Mutating a nanobody against a RelE/ParE family toxin

The target, a bacterial type II toxin-antitoxin system RelE/ParE family toxin: MPKLEFTNAALRDYKKLASAMIDRINRSIDGLETNPLPPGHRKFTAEETLYRVRVGDYRIIYDYHDGSDTLTVTRIRHRREVYR

The starting binder, a nanobody (VHH): QVQLVESGGGSVQAGGSLRLSCAASGSTSRIKAIGWFRQAPGKEREGVAALQIIFEKTYYADSVKGRFTVSLDNAKNTVYLQMNSLKPEDTALYYCAAALSFYFTWDKPGDYDYWGQGTQVTVSA

Here is the predicted structure of the unmutated complex.
Amino acid sequence: MPKLEFTNAALRDYKKLASAMIDRINRSIDGLETNPLPPGHRKFTAEETLYRVRVGDYRIIYDYHDGSDTLTVTRIRHRREVYR
Amino acid sequence: QVQLVESGGGSVQAGGSLRLSCAASGSTSRIKAIGWFRQAPGKEREGVAALQIIFEKTYYADSVKGRFTVSLDNAKNTVYLQMNSLKPEDTALYYCAAALSFYFTWDKPGDYDYWGQGTQVTVSA
């Protein structure tokens, strides 16, 4: 079970979450600690270690190398902002 | 494998202050939140305050807002409850509790995974 880490950008993104989404985001983060590659994960780029999972209109973007001791949440972004 | 030990309880006159400490040991890196609860004789245990550690979110019961402050000392793995302007109604056994999930209801005892043994706070008129 990897140690969860958060970039400063992810911490700022979390503080901006709509109150209605906080519980769902928290449940998804708990799930990543247990299973870093859950159903519905997708590679965010061609690179092997950057992934995303969908939570409603948001994406949790994280860096994880399979079998790693660490999972780093890098962004929690609204889907409209992910491709900007 | 988390142990929690409260300290700082005691007797004080109304209007006084106390600072409670919740020292955590064991697998402390897994703790996502610390909550403070209290129970007076014949009453249900009620949420007082809580701190979500990583995101630094704080929660307070309406009855203590403006008087109580929760804070963290990471170096000591200790959460504090600063209690100011104490009232006789604050008299209770105070517990700290640890949640291992980011998803939790801050004032629901059942969402906490580990509990301390409690420290008594008595506020005389």
């Amino acid at each position: 079970m990897p140690k969860l880490e958060f970039t400063n950008a992810a911490l700022r993104d979390y503080k901006k979450l709509a109150s209605a989404m906080i519980d769902r985001i928290n449940r998804s983060i708990d799930g990543l600690e247990t299973n870093p590659l859950p159903p519905g994960h997708r590679k965010f780029t061609a690179e092997e270690t950057l992934y995303r999972v969908r939570v409603g209109d948001y994406r949790i973007i994280y860096d994880y190398h399979d079998g790693s001791d660490t999972l780093t949440v890098t962004r929690i972004r609204h889907r409209r902002e992910v491709y900007r | 494998q988390v142990q929690l030990v409260e300290s700082g309880g005691g007797s004080v006159q109304a209007g006084g202050s106390l600072r409670l400490s919740c020292a955590a040991s064991g697998s402390t890196s897994r703790i996502k939140a610390i909550g403070w609860f209290r129970q007076a004789p014949g009453k249900e245990r009620e949420g007082v305050a809580a701190l979500q550690i990583i995101f630094e979110k704080t929660y307070y019961a309406d009855s203590v807002k403006g008087r109580f402050t929760v804070s963290l000392d990471n170096a000591k793995n200790t959460v504090y409850l600063q209690m100011n302007s104490l009232k006789p109604e604050d008299t209770a056994l105070y517990y700290c509790a640890a949640a291992l999930s980011f998803y939790f209801t801050w004032d629901k005892p059942g969402d906490y995974d580990y509990w301390g043994q409690g420290t008594q706070v008595t506020v005389s008129a």

The site comprises target strand residues L4 and F6 and helical residues L11, Y14, K15, I22, D23, N26, R27, I29, D30 and E33. Numbering is sequential along each chain and follows no antibody scheme. All structures and binding effects here are computed, not measured. Each candidate is made from, and compared with, the current lead, initially the starting binder.

Q: Does I54V enhance binding of the nanobody to the target?

A: Yes, it is predicted to enhance binding, and it becomes the current lead. This CDR2 side chain loses a carbon but still rests against target F6, while binder F102 loses its contact with target L4. The smaller residue may fit more comfortably, though the contacts do not explain the gain.

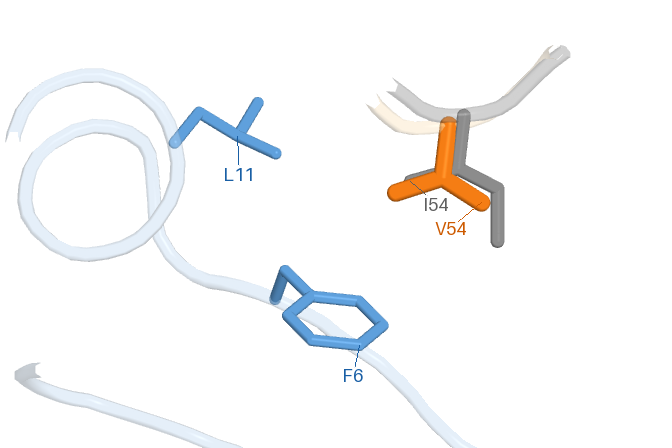
I54V beside target F6 and L11, with the old side chain gray, the new one orange and target residues blue. Each close-up shows one of several predicted models, with close polar atoms joined by dashes; only those that persist from model to model count as bonds in the text.

Q: Should I expect Q52H/F102M to boost binding?

A: No, expect a steep decline. In the lead, binder Q52 in CDR2 only grazes target Y14 and N26. Binder F102 in CDR3 lies against target F6, N26, I29 and D30, with backbone hydrogen bonds to N26 and D30. The candidate cannot be placed reliably on the target, so its contacts are unknown and neither mutation can be singled out.

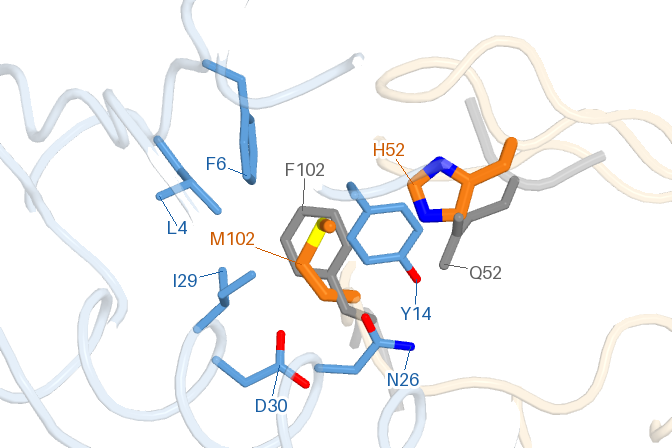
Q52H/F102M with target L4, F6, Y14, N26, I29 and D30.

Q: Does S101R impair binding?

A: No, it improves predicted binding and is carried forward. The CDR3 serine scarcely reaches target D30, whereas arginine settles against it. A longer, positive side chain plausibly suits this acidic spot, although no salt bridge is modelled.

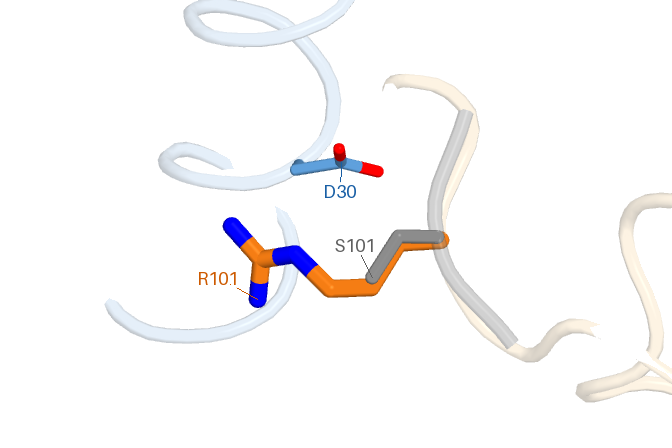
S101R beside target D30.

Q: For deciding what to keep, should F55S bind worse than the current lead?

A: Yes, it is predicted to bind far worse. Binder F55 in CDR2 covers a hydrophobic patch formed by target F6, L11 and Y14, while serine merely brushes L11 and K15. Binder F102 picks up target Y14 but loses its packing against D30 and its backbone hydrogen bond to N26. A small polar residue probably leaves the patch poorly covered.

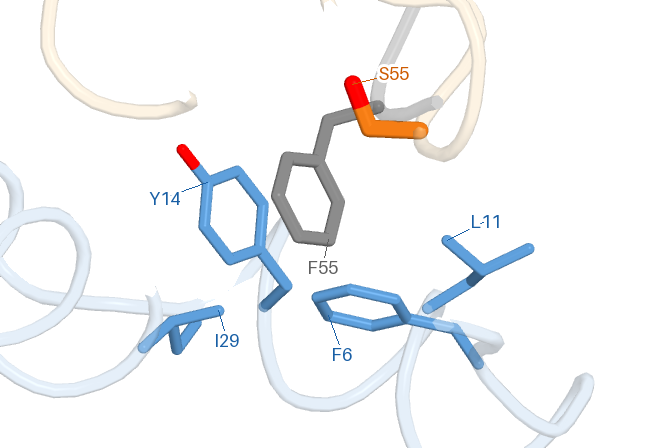
F55S with target F6, L11, Y14 and I29.

Q: I need a binder at least as good as the current lead. Does F55Y clear that bar?

A: No, it is predicted to fall far short. Tyrosine adds only a hydroxyl to the ring that meets target F6, L11 and Y14. That group may lack room or a hydrogen-bond partner, but the candidate yields no dependable structure in which to check.

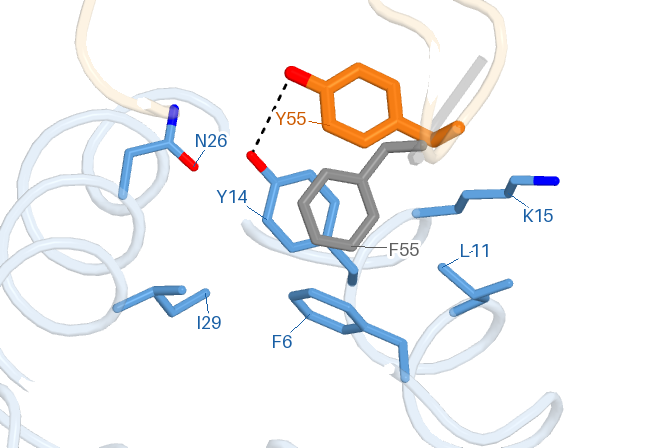
F55Y with target F6, L11, Y14, K15, N26 and I29.

Q: Does V54L enhance binding?

A: No, it reduces computed binding. Leucine keeps valine's contact with target F6 and also reaches L11, so touching more of the target is not necessarily better. Since valine also outperforms isoleucine, the position seems to prefer a compact side chain.

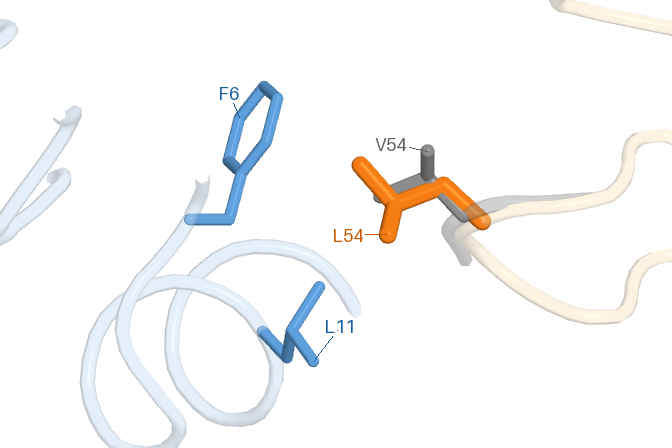
V54L beside target F6 and L11.

Q: Should I expect a boost from F55V?

A: No, expect a decline. Valine still touches target F6, L11 and Y14, but the surrounding contacts shift. Binder K32, V54 and F102 gain target L4, E5 and Y14, respectively. Meanwhile binder R101 and F102 no longer press against target D30, and the backbone hydrogen bond from F102 to target N26 disappears. The shorter side chain may reach its patch only at the expense of CDR3's fit.

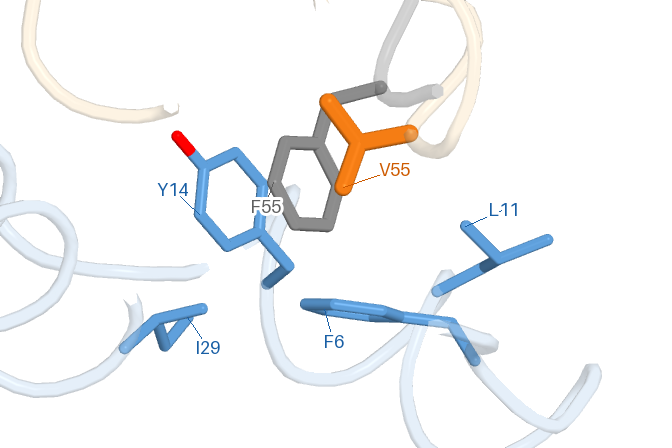
F55V with target F6, L11, Y14 and I29.

Q: Does S29G/K32H impair binding?

A: Yes, predicted binding is severely impaired. Both mutations lie in CDR1, where position 29 makes no lasting target contact as serine or glycine. Binder K32 forms a salt bridge with target E33, which histidine, shorter and mostly neutral, replaces with a hydrogen bond. Losing the charge pair is a plausible cause, but glycine could also loosen the loop.

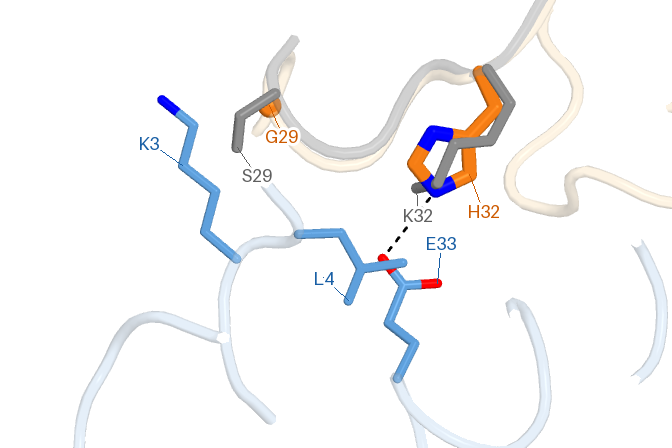
S29G/K32H with target K3, L4 and E33.

Q: Should R101K/Y103E bind worse than the current lead?

A: No, it is predicted to bind about the same, and the lead stays as it is. Lysine preserves arginine's contact with target D30. Binder Y103 in CDR3 lies along target D23, N26 and R27 and hydrogen-bonds to R27. Glutamate gives up D23 and forms a salt bridge with R27, but brings its negative charge near D30, to which the backbone hydrogen bond persists. These gains and costs may cancel.

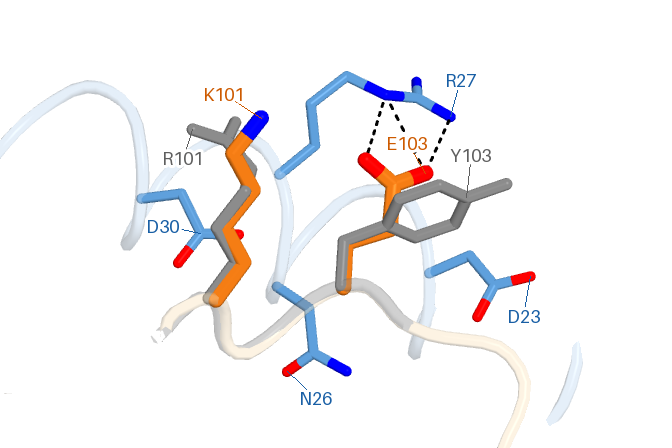
R101K/Y103E with target D23, N26, R27 and D30.

Q: Is Q52L/K57R at least as good as the current lead?

A: Yes, it is predicted to surpass the lead, and both CDR2 mutations are carried forward. Leucine, like glutamine, only skims target Y14 and N26. Lysine hardly reaches target I22, whereas arginine lies against both Y14 and I22, and binder F55 gains target I29. Arginine's flat guanidinium group suits an aromatic neighbour, which may help, but neither mutation is tested alone.

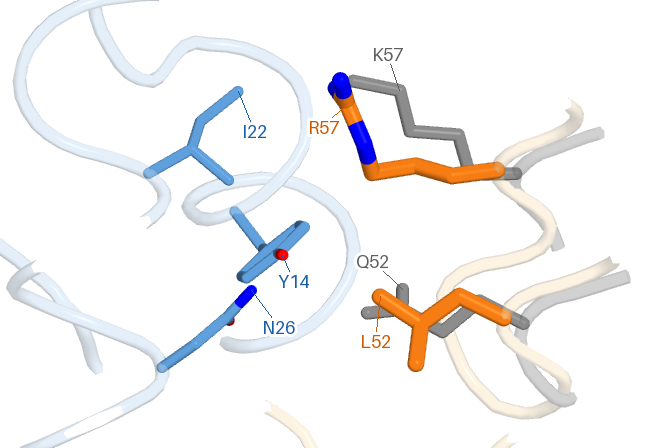
Q52L/K57R with target Y14, I22 and N26.

Q: Does K32R/Y103D enhance binding?

A: No, it reduces modelled binding. Arginine retains the salt bridge with target E33. Aspartate gains one with target R27 and keeps the backbone hydrogen bond to D30, but places a negative charge near target D23, where tyrosine made close contact. That repulsion may be costly, though the bulkier arginine could also contribute.

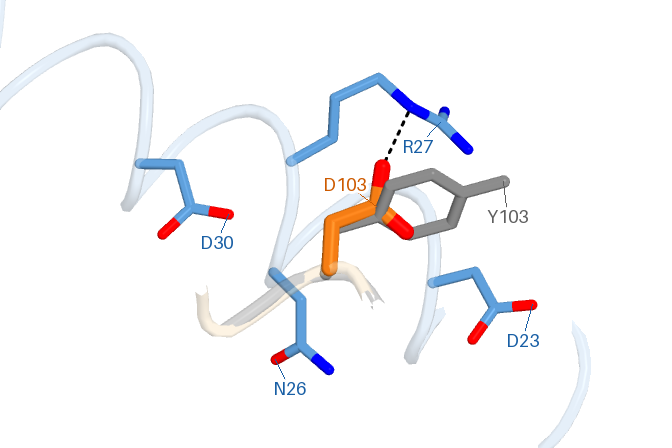
Y103D with target D23, N26, R27 and D30.

Q: Should I expect T105S/D113N to boost binding?

A: No, expect essentially no change, and neither mutation is kept. These CDR3 positions have no persistent target contact before or after, which probably explains why removing a methyl group and a charge matters little.

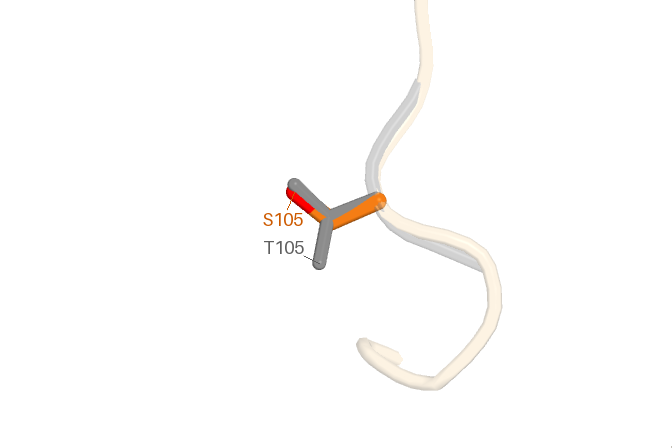
T105S, with no target residue near enough to draw.

Q: Does F55Q impair binding?

A: Yes, computed binding is greatly impaired. Phenylalanine now contacts target F6, L11, Y14 and I29, of which glutamine keeps only Y14, adding a hydrogen bond to it. Binder R57 also loses its packing against target I22, as does binder F102 against target D30. The polar bond apparently cannot repay the lost hydrophobic contact.

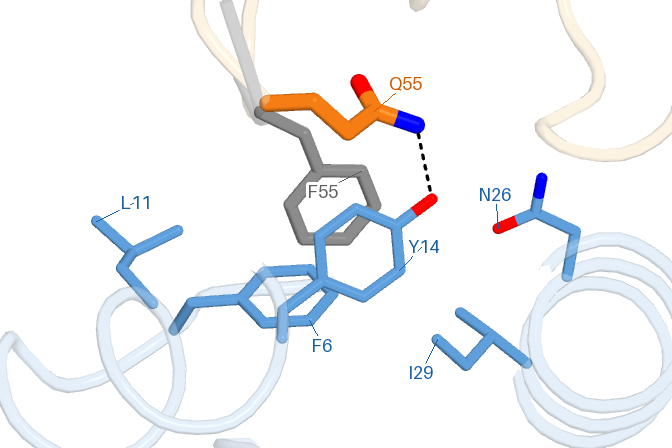
F55Q with target F6, L11, Y14, N26 and I29.

Q: In choosing among candidates, should I expect L52R to bind worse than the current lead?

A: Yes, expect it to bind far worse. Leucine lightly touches target Y14 and N26, and arginine only N26. The larger changes are elsewhere: binder F55, R57 and F102 lose their packing against target I29, I22 and D30, respectively. A long, charged residue here probably unsettles its neighbours, so a position with little direct contact can still matter.

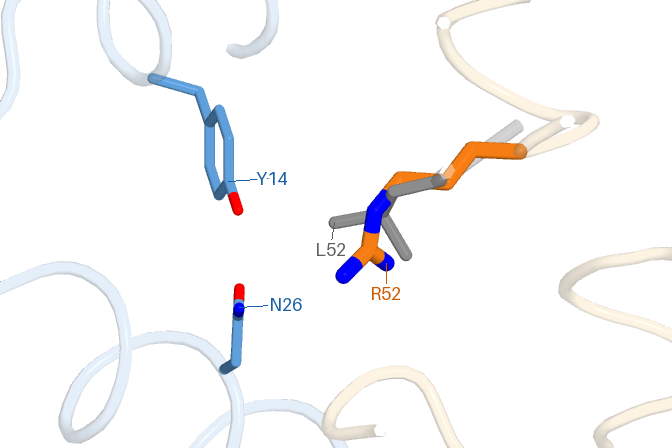
L52R beside target Y14 and N26.

Q: I need to match the current lead or beat it. Does F102M clear that bar?

A: No, its predicted binding falls short. In this lead, binder F102 again reaches target L4, along with F6, N26, I29 and D30. Methionine keeps the backbone hydrogen bonds but loses the packing against L4 and D30, suggesting that a flexible chain fills this space less well than a broad ring. The drop is milder than with Q52H/F102M, which hints that Q52H adds harm, although the leads differ.

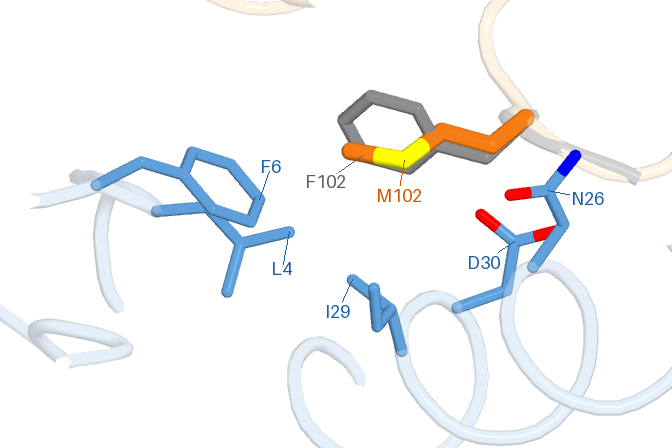
F102M with target L4, F6, N26, I29 and D30.

Q: Does T105S alone enhance binding?

A: No, predicted binding is about the same, and the lead is unchanged. Neither threonine nor serine holds a contact with the target, in keeping with the result for T105S/D113N.

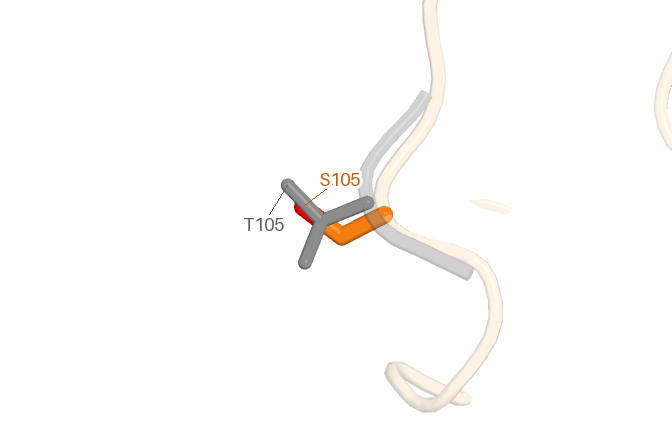
T105S, with no target residue close enough to show.

The best design overall carries Q52L/I54V/K57R/S101R and is predicted to bind far better than the start, with moderate confidence in its modelled interface. Its sequence is: QVQLVESGGGSVQAGGSLRLSCAASGSTSRIKAIGWFRQAPGKEREGVAALLIVFERTYYADSVKGRFTVSLDNAKNTVYLQMNSLKPEDTALYYCAAALRFYFTWDKPGDYDYWGQGTQVTVSA

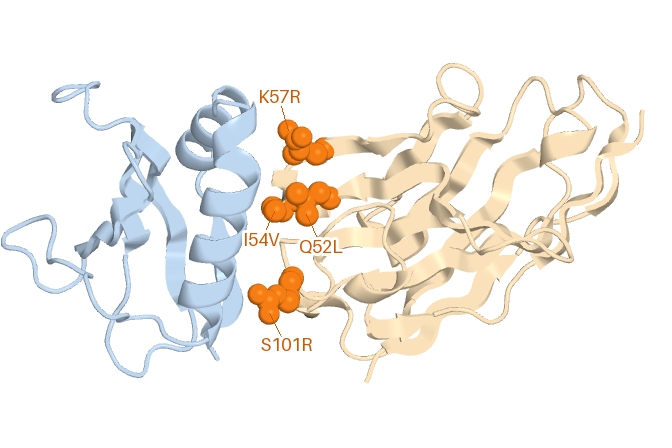
The final complex, with the target pale blue, the binder pale orange and the side chains that differ from the start as orange spheres.

For this target, the predictions favor phenylalanine at binder positions 55 and 102, together covering target L4, F6, L11, Y14 and I29. Position 55 looks especially demanding: valine is worse, and serine, glutamine and even tyrosine are far worse. Beside it, position 54 does better with valine than with isoleucine or leucine.

Around this hydrophobic centre, the favored binder has K32 paired with target E33, R101 against target D30, and R57, introduced together with L52, against target Y14 and I22. Binder Y103 spans target D23, N26 and R27, while backbone hydrogen bonds tie CDR3 to target N26 and D30. The predictions argue against arginine at binder position 52 and methionine at 102. Paired mutations suggest, less firmly, keeping the positive charge at 32 and avoiding aspartate at 103, while the mild changes tried at 105 and 113 offer no gain.